Biochemist: The target is DddL, a bacterial dimethylsulfoniopropionate lyase. What sort of site does it offer a binder?

Structural biologist: A mostly helical surface, where aromatic and aliphatic side chains lie among charged ones, including several arginines. Every structure and binding effect we discuss is inferred by computation, not observed in an experiment.

Biochemist: The target sequence is: MSTLAEHIDWHYLLRELWQAYRFGSAGGSKPIRAHLKDVRNRLNAEMLAHPNVLELEPQRLPVTDWLGRALDQGTQAPTASLIRSVARIAPALSWRYGYDKVPRGLRNKYAFAEIMGPSGPVVSERLILGLVLLAPTCTYPSHAHDGITESYLCLSGTLSENDVGVYAPGSLLYNPPNHMHRITTGDFEPVLLAYAWTGDRDKLVRQKMDFKRKQ

The starting design, a 68-residue minibinder, is: VDRADLSPETRAFVERADELLDELARQAEHDEDPEDMRAFVQWLRELLATLVRPEDAERQVRELRRLV

Structure prediction before any mutation:
């Protein structure tokens, strides 16, 4: 067990995420601005609490063959600095499905890797941050949880949500509690997203445990 | 880490990082959300205070320049 001072690349990744949540979204609504501020406040509080860093076993999954391309694509995007920070810690990422059962059609199409949360690697019970990687030609079902506000920041590639909007790198997707949504990728490029979850501590801790079993 | 134990090169980077952090702190007073920005500057100062290797100090200067 070690501290963030001993893992400077993780520190700079979290700093890049903080900065990404400082920019105004295209929507700019009061709920979205409140969520962005909530993420920043929680991240500041967690960092000032000197969180532990767990050295999780790195893990690859079939979709992670797309990670190199997603990172390369992202260097041309407005979030290139954040992409470079992800690239520096990429070998340490532990990619997982998060669900107990994954349909065969989806096993080669998606995965996520946690950055901050109750199970680490940066330990927090008050904020969950991570990455989602999607292959081309993917429809990823998402679900909402009671008491959890979720956002996605697109880092690379393009996606649509609920067949309504098209989102590109730098865009933020906002999912208030209980909002069901579906994500679809195009035919040629992978998609890399950052995600953030805020909510009451009990909801985040219980969701992380469900996450190990259901996501 | 005691600054007296740092090499002259590392001390120079730490002093430069302190200057950049002071500039960020001044900018925070004019930020749309000064409380968030002040807390952010504080955690960056605490990271600098725990620095133990020369290459970390130089990198911190480079990264702080991007913020200012």
């Amino acid at each position: 067990m070690s501290t963030l001072a001993e893992h400077i690349d993780w520190h700079y990744l979290l700093r890049e995420l903080w900065q990404a949540y400082r920019f105004g979204s295209a929507g700019g609504s009061k709920p979205i601005r409140a969520h962005l501020k909530d993420v920043r406040n929680r991240l500041n509080a967690e960092m000032l609490a000197h969180p532990n860093v767990l050295e999780l076993e790195p893990q690859r999954l079939p979709v992670t063959d797309w990670l190199g391309r997603a990172l390369d694509q992202g260097t041309q995007a407005p979030t290139a600095s954040l992409i470079r920070s992800v690239a520096r810690i990429a070998p340490a990422l532990s990619w997982r499905y998060g669900y107990d059962k994954v349909p065969r059609g989806l096993r080669n199409k998606y995965a996520f890797a946690e950055i901050m949360g109750p199970s680490g690697p940066v330990v927090s019970e008050r904020l969950i941050l991570g990455l989602v990687l999607l292959a081309p030609t993917c429809t990823y079902p998402s679900h909402a949880h009671d008491g959890i506000t979720e956002s996605y920041l697109c880092l690379s590639g393009t996606l649509s949500e609920n067949d309504v909007g098209v989102y590109a790198p730098g865009s933020l997707l906002y999912n208030p509690p209980n909002h069901m949504h579906r994500i679809t990728t195009g035919d040629f490029e992978p998609v890399l997203l950052a995600y953030a979850w805020t909510g009451d501590r009990d909801k985040l801790v219980r969701q992380k445990m469900d996450f190990k079993r259901k996501q | 880490v005691d600054r007296a134990d740092l090499s002259p090169e590392t001390r120079a980077f730490v002093e430069r990082a302190d200057e950049l952090l002071d500039e960020l702190a001044r900018q925070a007073e004019h930020d749309e959300d000064p409380e968030d920005m002040r807390a952010f500057v504080q955690w960056l100062r605490e990271l600098l205070a725990t620095l133990v290797r020369p290459e970390d100090a130089e990198r911190q200067v480079r990264e702080l320049r991007r913020l200012v």

What happens with M37->L, in the binder's second helix?

Structural biologist: M37 rests against the target's W18. With leucine, predicted binding is essentially unchanged. L37 only grazes target W18 and R22, while binder T50 picks up a contact with target A5. Close packing at position 37 seems to matter little, and the starting design remains the running best.

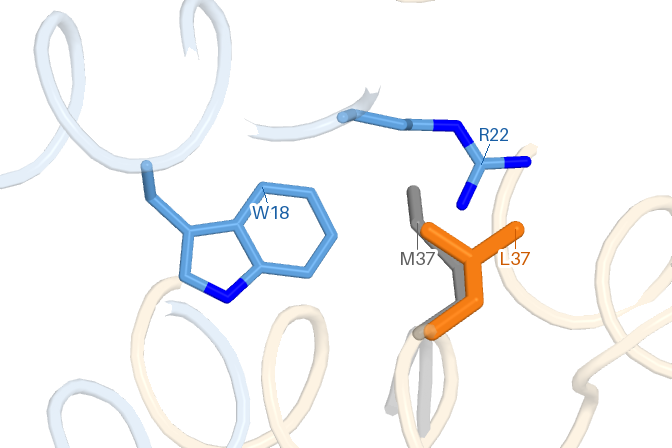
M37->L beside target W18 and R22, with the old side chain in gray, the new one in orange and target residues in blue. Dashes in these pictures mark polar contacts in a single prediction; the text goes by what most predictions agree on, which may be fewer bonds.

Biochemist: What about D33->K, in the loop before that helix?

Structural biologist: D33 forms a salt bridge with target K37. The mutation is predicted to diminish binding sharply. No reliable bound arrangement emerges, so there are no new contacts to describe. A likely cause is repulsion between the lysine and the target's positive K37 and R40. D33 stays.

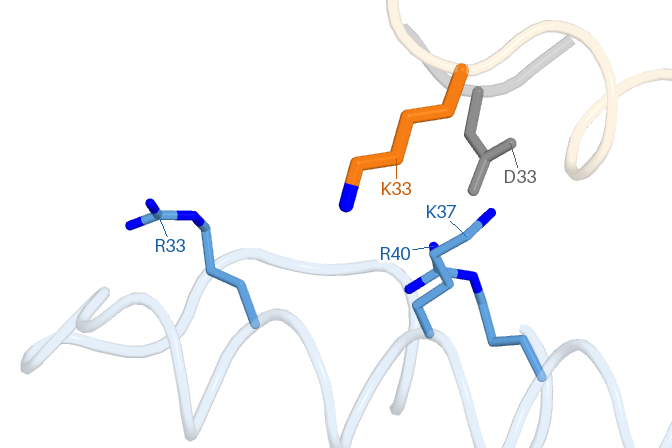
D33->K, overlaid on the earlier design's pose, with target R33, K37 and R40.

Biochemist: And D36->S, early in the second helix?

Structural biologist: D36 has a salt bridge to target R40 and a backbone hydrogen bond to target N44. Predicted binding is improved, and this design becomes the running best. Serine keeps the backbone bond and adds hydrogen bonds to target N41 and N44, though the R40 bridge goes, as does the one from binder D33 to target K37. A small, neutral residue may fit here more easily than a carboxylate, which is costly to strip of water.

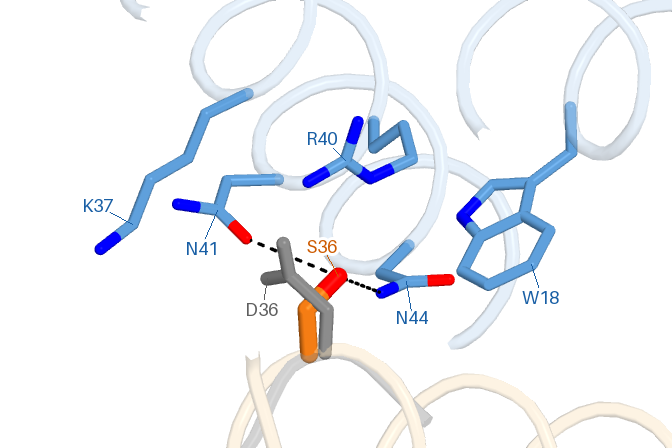
D36->S among target W18, K37, R40, N41 and N44.

Biochemist: With S36 in the binder, what does W43->E do?

Structural biologist: W43, midway along the second helix, touches the target's H11, L14, R15, W18, L43, N44, M47 and L48. Predicted binding is greatly reduced, and the complex can no longer be modelled with confidence. The indole spans two target helices, and glutamate presumably leaves that space unfilled while putting a charge among nonpolar groups. The tryptophan is kept.

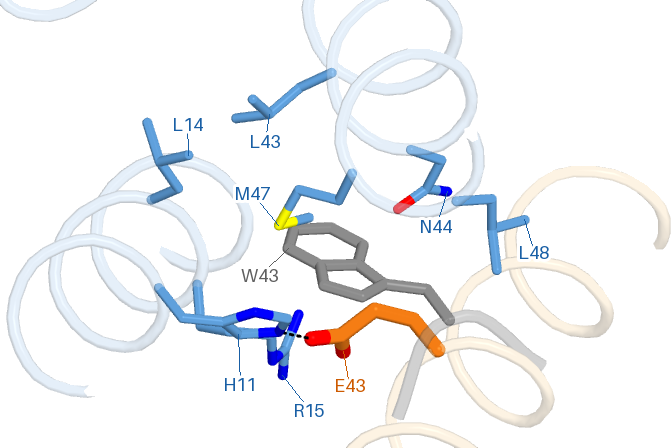
W43->E with target H11, L14, R15, L43, N44, M47 and L48.

Biochemist: How does F40->M fare, one turn earlier?

Structural biologist: F40 lies against target R15 and W18. Methionine is predicted to boost binding, so it joins S36 in the running best. M40 packs against W18 alone. Elsewhere, binder D33 regains its bridge to target K37, binder L47 and T50 reach target Y12 and A5 respectively, and binder W43 loses target L14. The flexible chain may let the helix settle better than the rigid ring does.

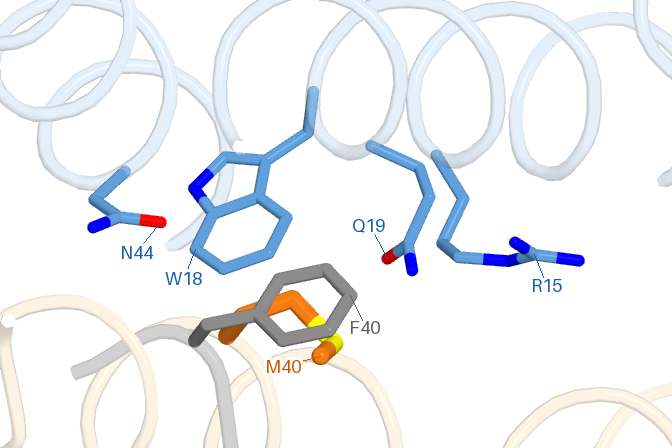
F40->M near target R15, W18, Q19 and N44.

Biochemist: Farther along that helix, what about E46->Y?

Structural biologist: E46 hydrogen-bonds to H50, in a target loop. Tyrosine is predicted to diminish binding severely and is not carried forward. This design has no dependable docked structure, so the cause is uncertain, but the ring may be too bulky for the space beside that histidine.

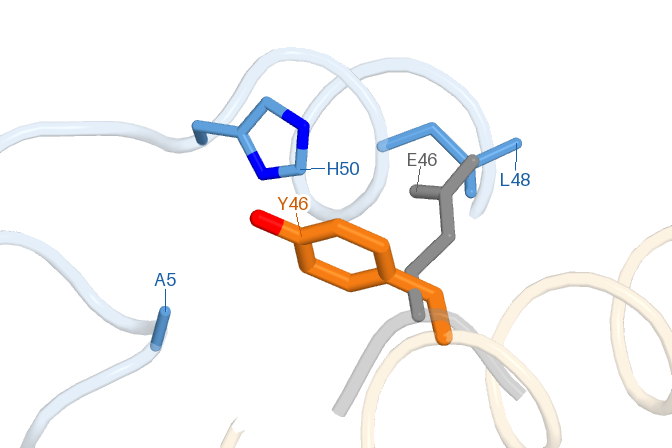
E46->Y with target A5, L48 and H50.

Biochemist: Back at binder position 36, what does S36->A do?

Structural biologist: In the running best, S36 bonds to target N44 through both backbone and side chain. Alanine leaves predicted binding about the same, and serine stays. Only the backbone bond survives, so the hydroxyl looks dispensable. The earlier gain probably owes more to replacing aspartate with something small and neutral.

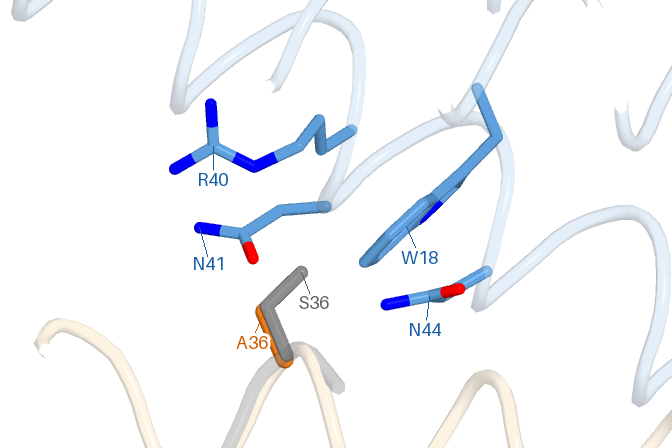
S36->A beside target W18, R40, N41 and N44.

Biochemist: And L44->E, also in the second helix?

Structural biologist: Binder L44 makes only glancing contact with target H11 and R15. Predicted binding is improved, and E44 enters the running best alongside S36 and M40. The glutamate hydrogen-bonds to H11 and forms a salt bridge with R15, while binder E63 gains a backbone hydrogen bond to that arginine. A polar side chain seems to suit these polar neighbours better than a loosely placed leucine.

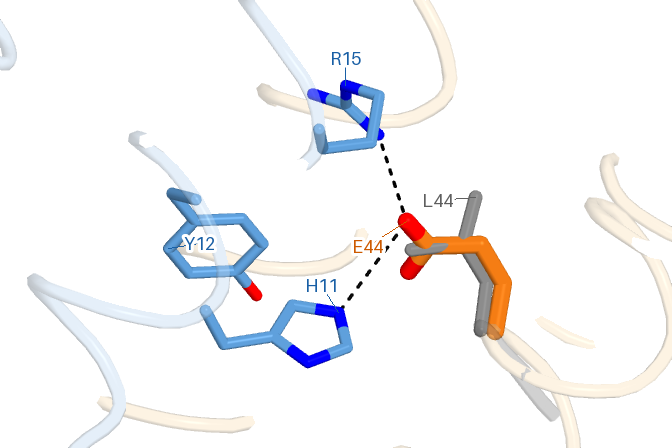
L44->E with target H11, Y12 and R15.

Biochemist: What does L67->H do, at the end of the binder's third helix?

Structural biologist: L67 leans on target R15. There is no real change in predicted binding, so leucine stays. Histidine touches target R15 and Q19, and the second helix gains some packing, but binder E63 loses its salt bridge and backbone bond to R15. These shifts may offset one another.

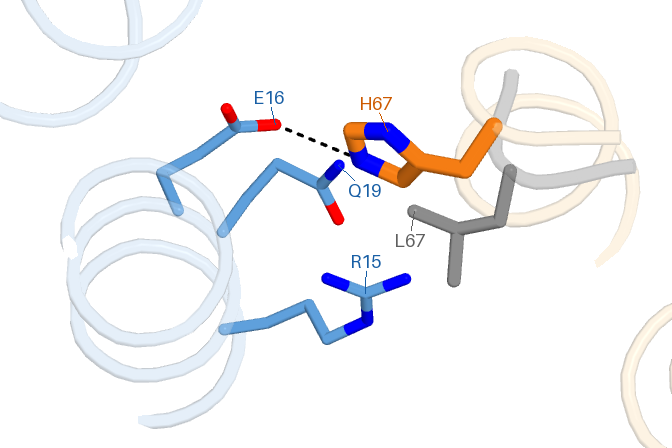
L67->H near target R15, E16 and Q19.

Biochemist: And L67->E at the same place?

Structural biologist: This again replaces the leucine lying against target R15, and predicted binding is unchanged. Glutamate contacts target R15 and Q19 and makes a salt bridge with the arginine. Binder E44 and E63 already pair with it, so another acid may be redundant. The running best stands.

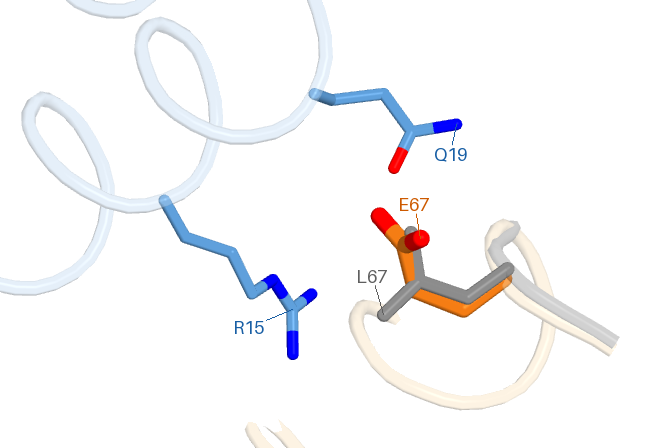
L67->E beside target R15 and Q19.

Biochemist: Returning to the second helix, how about L47->Q?

Structural biologist: L47 sits against target H11 and Y12. Predicted binding holds steady, and leucine is retained. Glutamine keeps the H11 contact and loses Y12, while binder W43 adds packing against target N44. This position apparently does not require a hydrophobic residue.

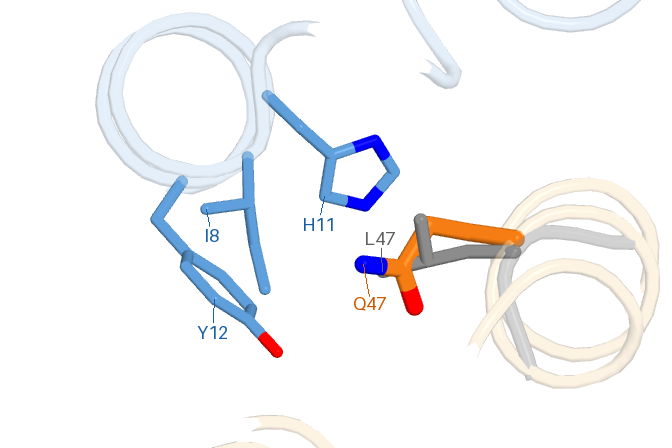
L47->Q with target I8, H11 and Y12.

Biochemist: What comes of Q42->M in that helix?

Structural biologist: Q42 contacts target L48. The design with methionine has much the same predicted binding and is not adopted. M42 meets the same leucine and nothing new, which suggests that glutamine's methylene groups already supply the useful packing.

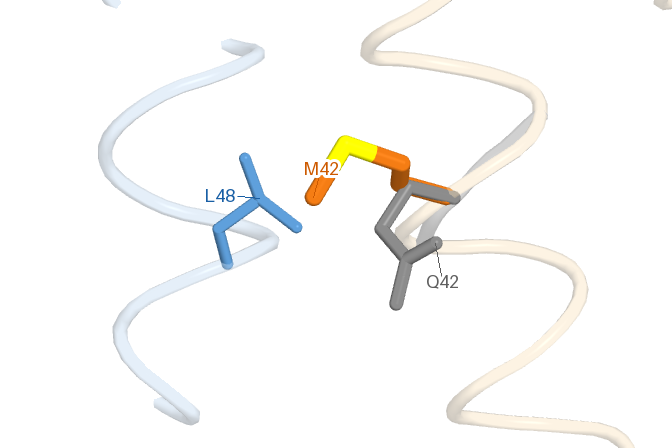
Q42->M next to target L48.

Biochemist: What about E46->Q?

Structural biologist: E46 both hydrogen-bonds to target H50 and packs against it. Predicted binding is effectively unchanged, so glutamate stays. Glutamine lies against target L48 and H50 and bonds to the backbone of target M47. Taken with the tyrosine result, this suggests that size and shape count for more than charge here.

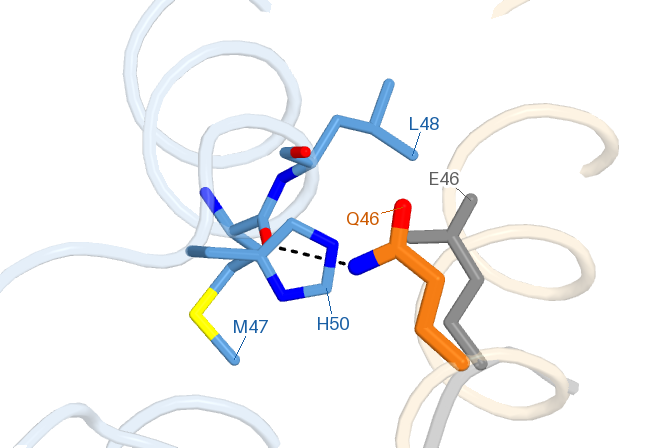
E46->Q with target M47, L48 and H50.

Biochemist: How does L47->Y compare?

Structural biologist: The leucine's partners are target H11 and Y12. Tyrosine leaves predicted binding level with the running best, which keeps L47. The ring holds both contacts, reaches target I8 and hydrogen-bonds to Y12. The contacts alone do not explain why these additions bring no benefit.

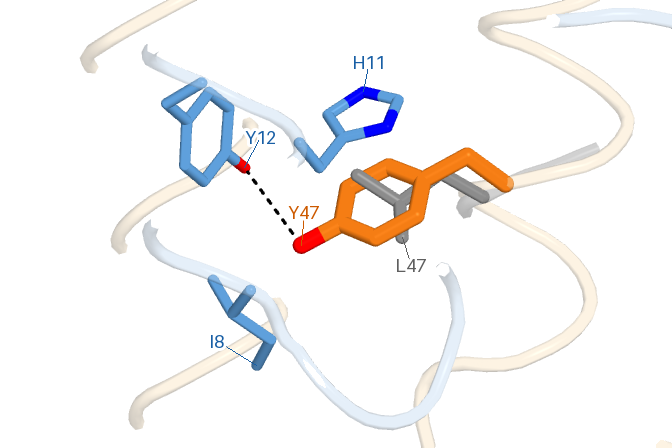
L47->Y among target I8, H11 and Y12.

Biochemist: And E44->H?

Structural biologist: Binder E44 has its hydrogen bond to target H11 and salt bridge to target R15. With histidine, predicted binding is about the same, and E44 remains. Histidine gives up both interactions and packs against R15 instead. The salt bridge therefore seems optional, and the advantage over leucine may come from a polar group that engages the arginine in either way.

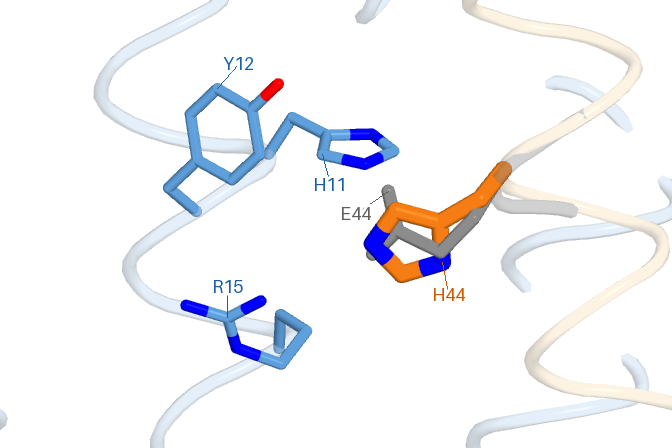
E44->H near target H11, Y12 and R15.

Biochemist: In the third helix, what does E63->Q do?

Structural biologist: E63 rests on target Y12 and holds target R15 by a salt bridge and a backbone bond, but lies near the target's negative E16. Predicted binding is unchanged, and the mutation is set aside. Glutamine packs against Y12 and R15 and hydrogen-bonds to the latter. Removing the charge plausibly cancels an attraction and a repulsion together.

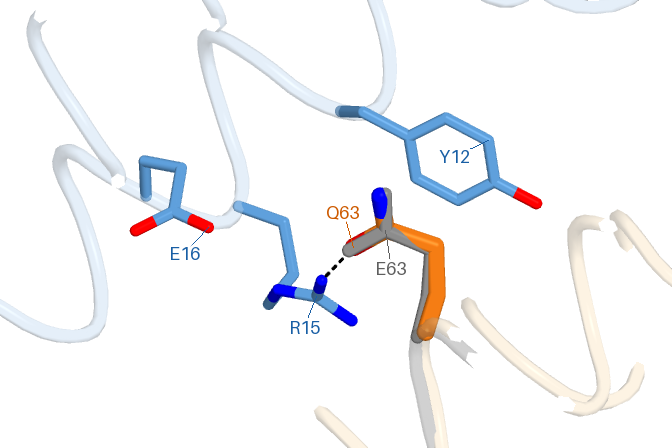
E63->Q with target Y12, R15 and E16.

Biochemist: What about A39->Q, in the second helix?

Structural biologist: A39 sits against target N44. Glutamine is predicted neither to boost nor to diminish binding appreciably, so alanine stays. The longer chain adds a hydrogen bond to N44 and reaches target L48, but the cost of immobilizing it may absorb any gain.

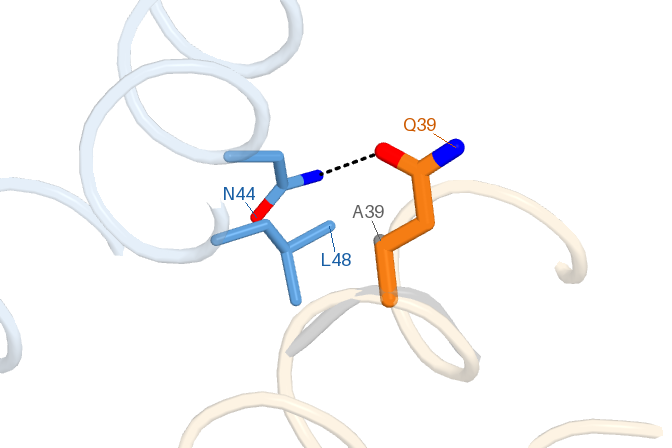
A39->Q beside target N44 and L48.

Biochemist: And L64->D, in the third helix?

Structural biologist: L64 just brushes target R15. Predicted binding stays about where it is, and leucine is kept. Aspartate forms a salt bridge with R15, while binder L47 and Q60 lose their contacts with target Y12. As at binder position 67, an extra acid near this arginine seems to offer no net advantage.

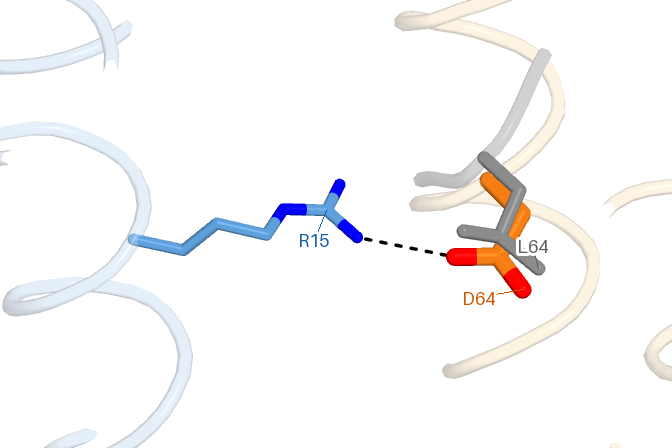
L64->D next to target R15.

Biochemist: Which design is best overall, then?

Structural biologist: The one carrying D36->S, F40->M and L44->E, whose predicted binding is greatly improved over the start and whose interface is modelled with confidence. Its sequence is: VDRADLSPETRAFVERADELLDELARQAEHDEDPESMRAMVQWERELLATLVRPEDAERQVRELRRLV

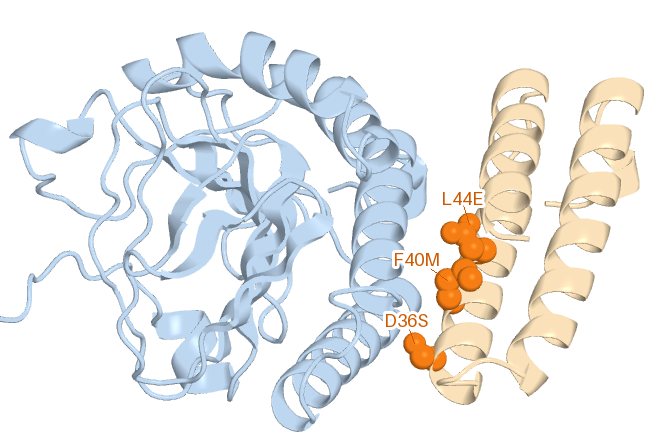
The whole final complex, with the target in pale blue, the binder in pale orange and the side chains that differ from the start as orange spheres.

Biochemist: So what does this target want from a binder?

Structural biologist: The predictions favor a tryptophan at binder position 43, set among the target's H11, R15, W18, M47 and L48. Around it, they favor methionine over phenylalanine at 40, against target W18, and a small neutral residue at 36, serine or alanine, with its backbone bonded to target N44. Binder position 44 does best with glutamate or histidine facing target R15, position 46 with glutamate or glutamine beside target H50, and position 33 with aspartate near target K37 and R40.

The best design also keeps modelled salt bridges from binder D31, R59 and R66 to target R22, D9 and E16 respectively, though no mutation tests their worth. Binder positions 37, 39, 42, 47, 63, 64 and 67 accept the substitutions discussed without a predicted gain, even when contacts are added. The things to avoid in the binder, according to the predictions, are a positive charge at 33, an acid in place of the tryptophan at 43 and a bulky aromatic ring at 46.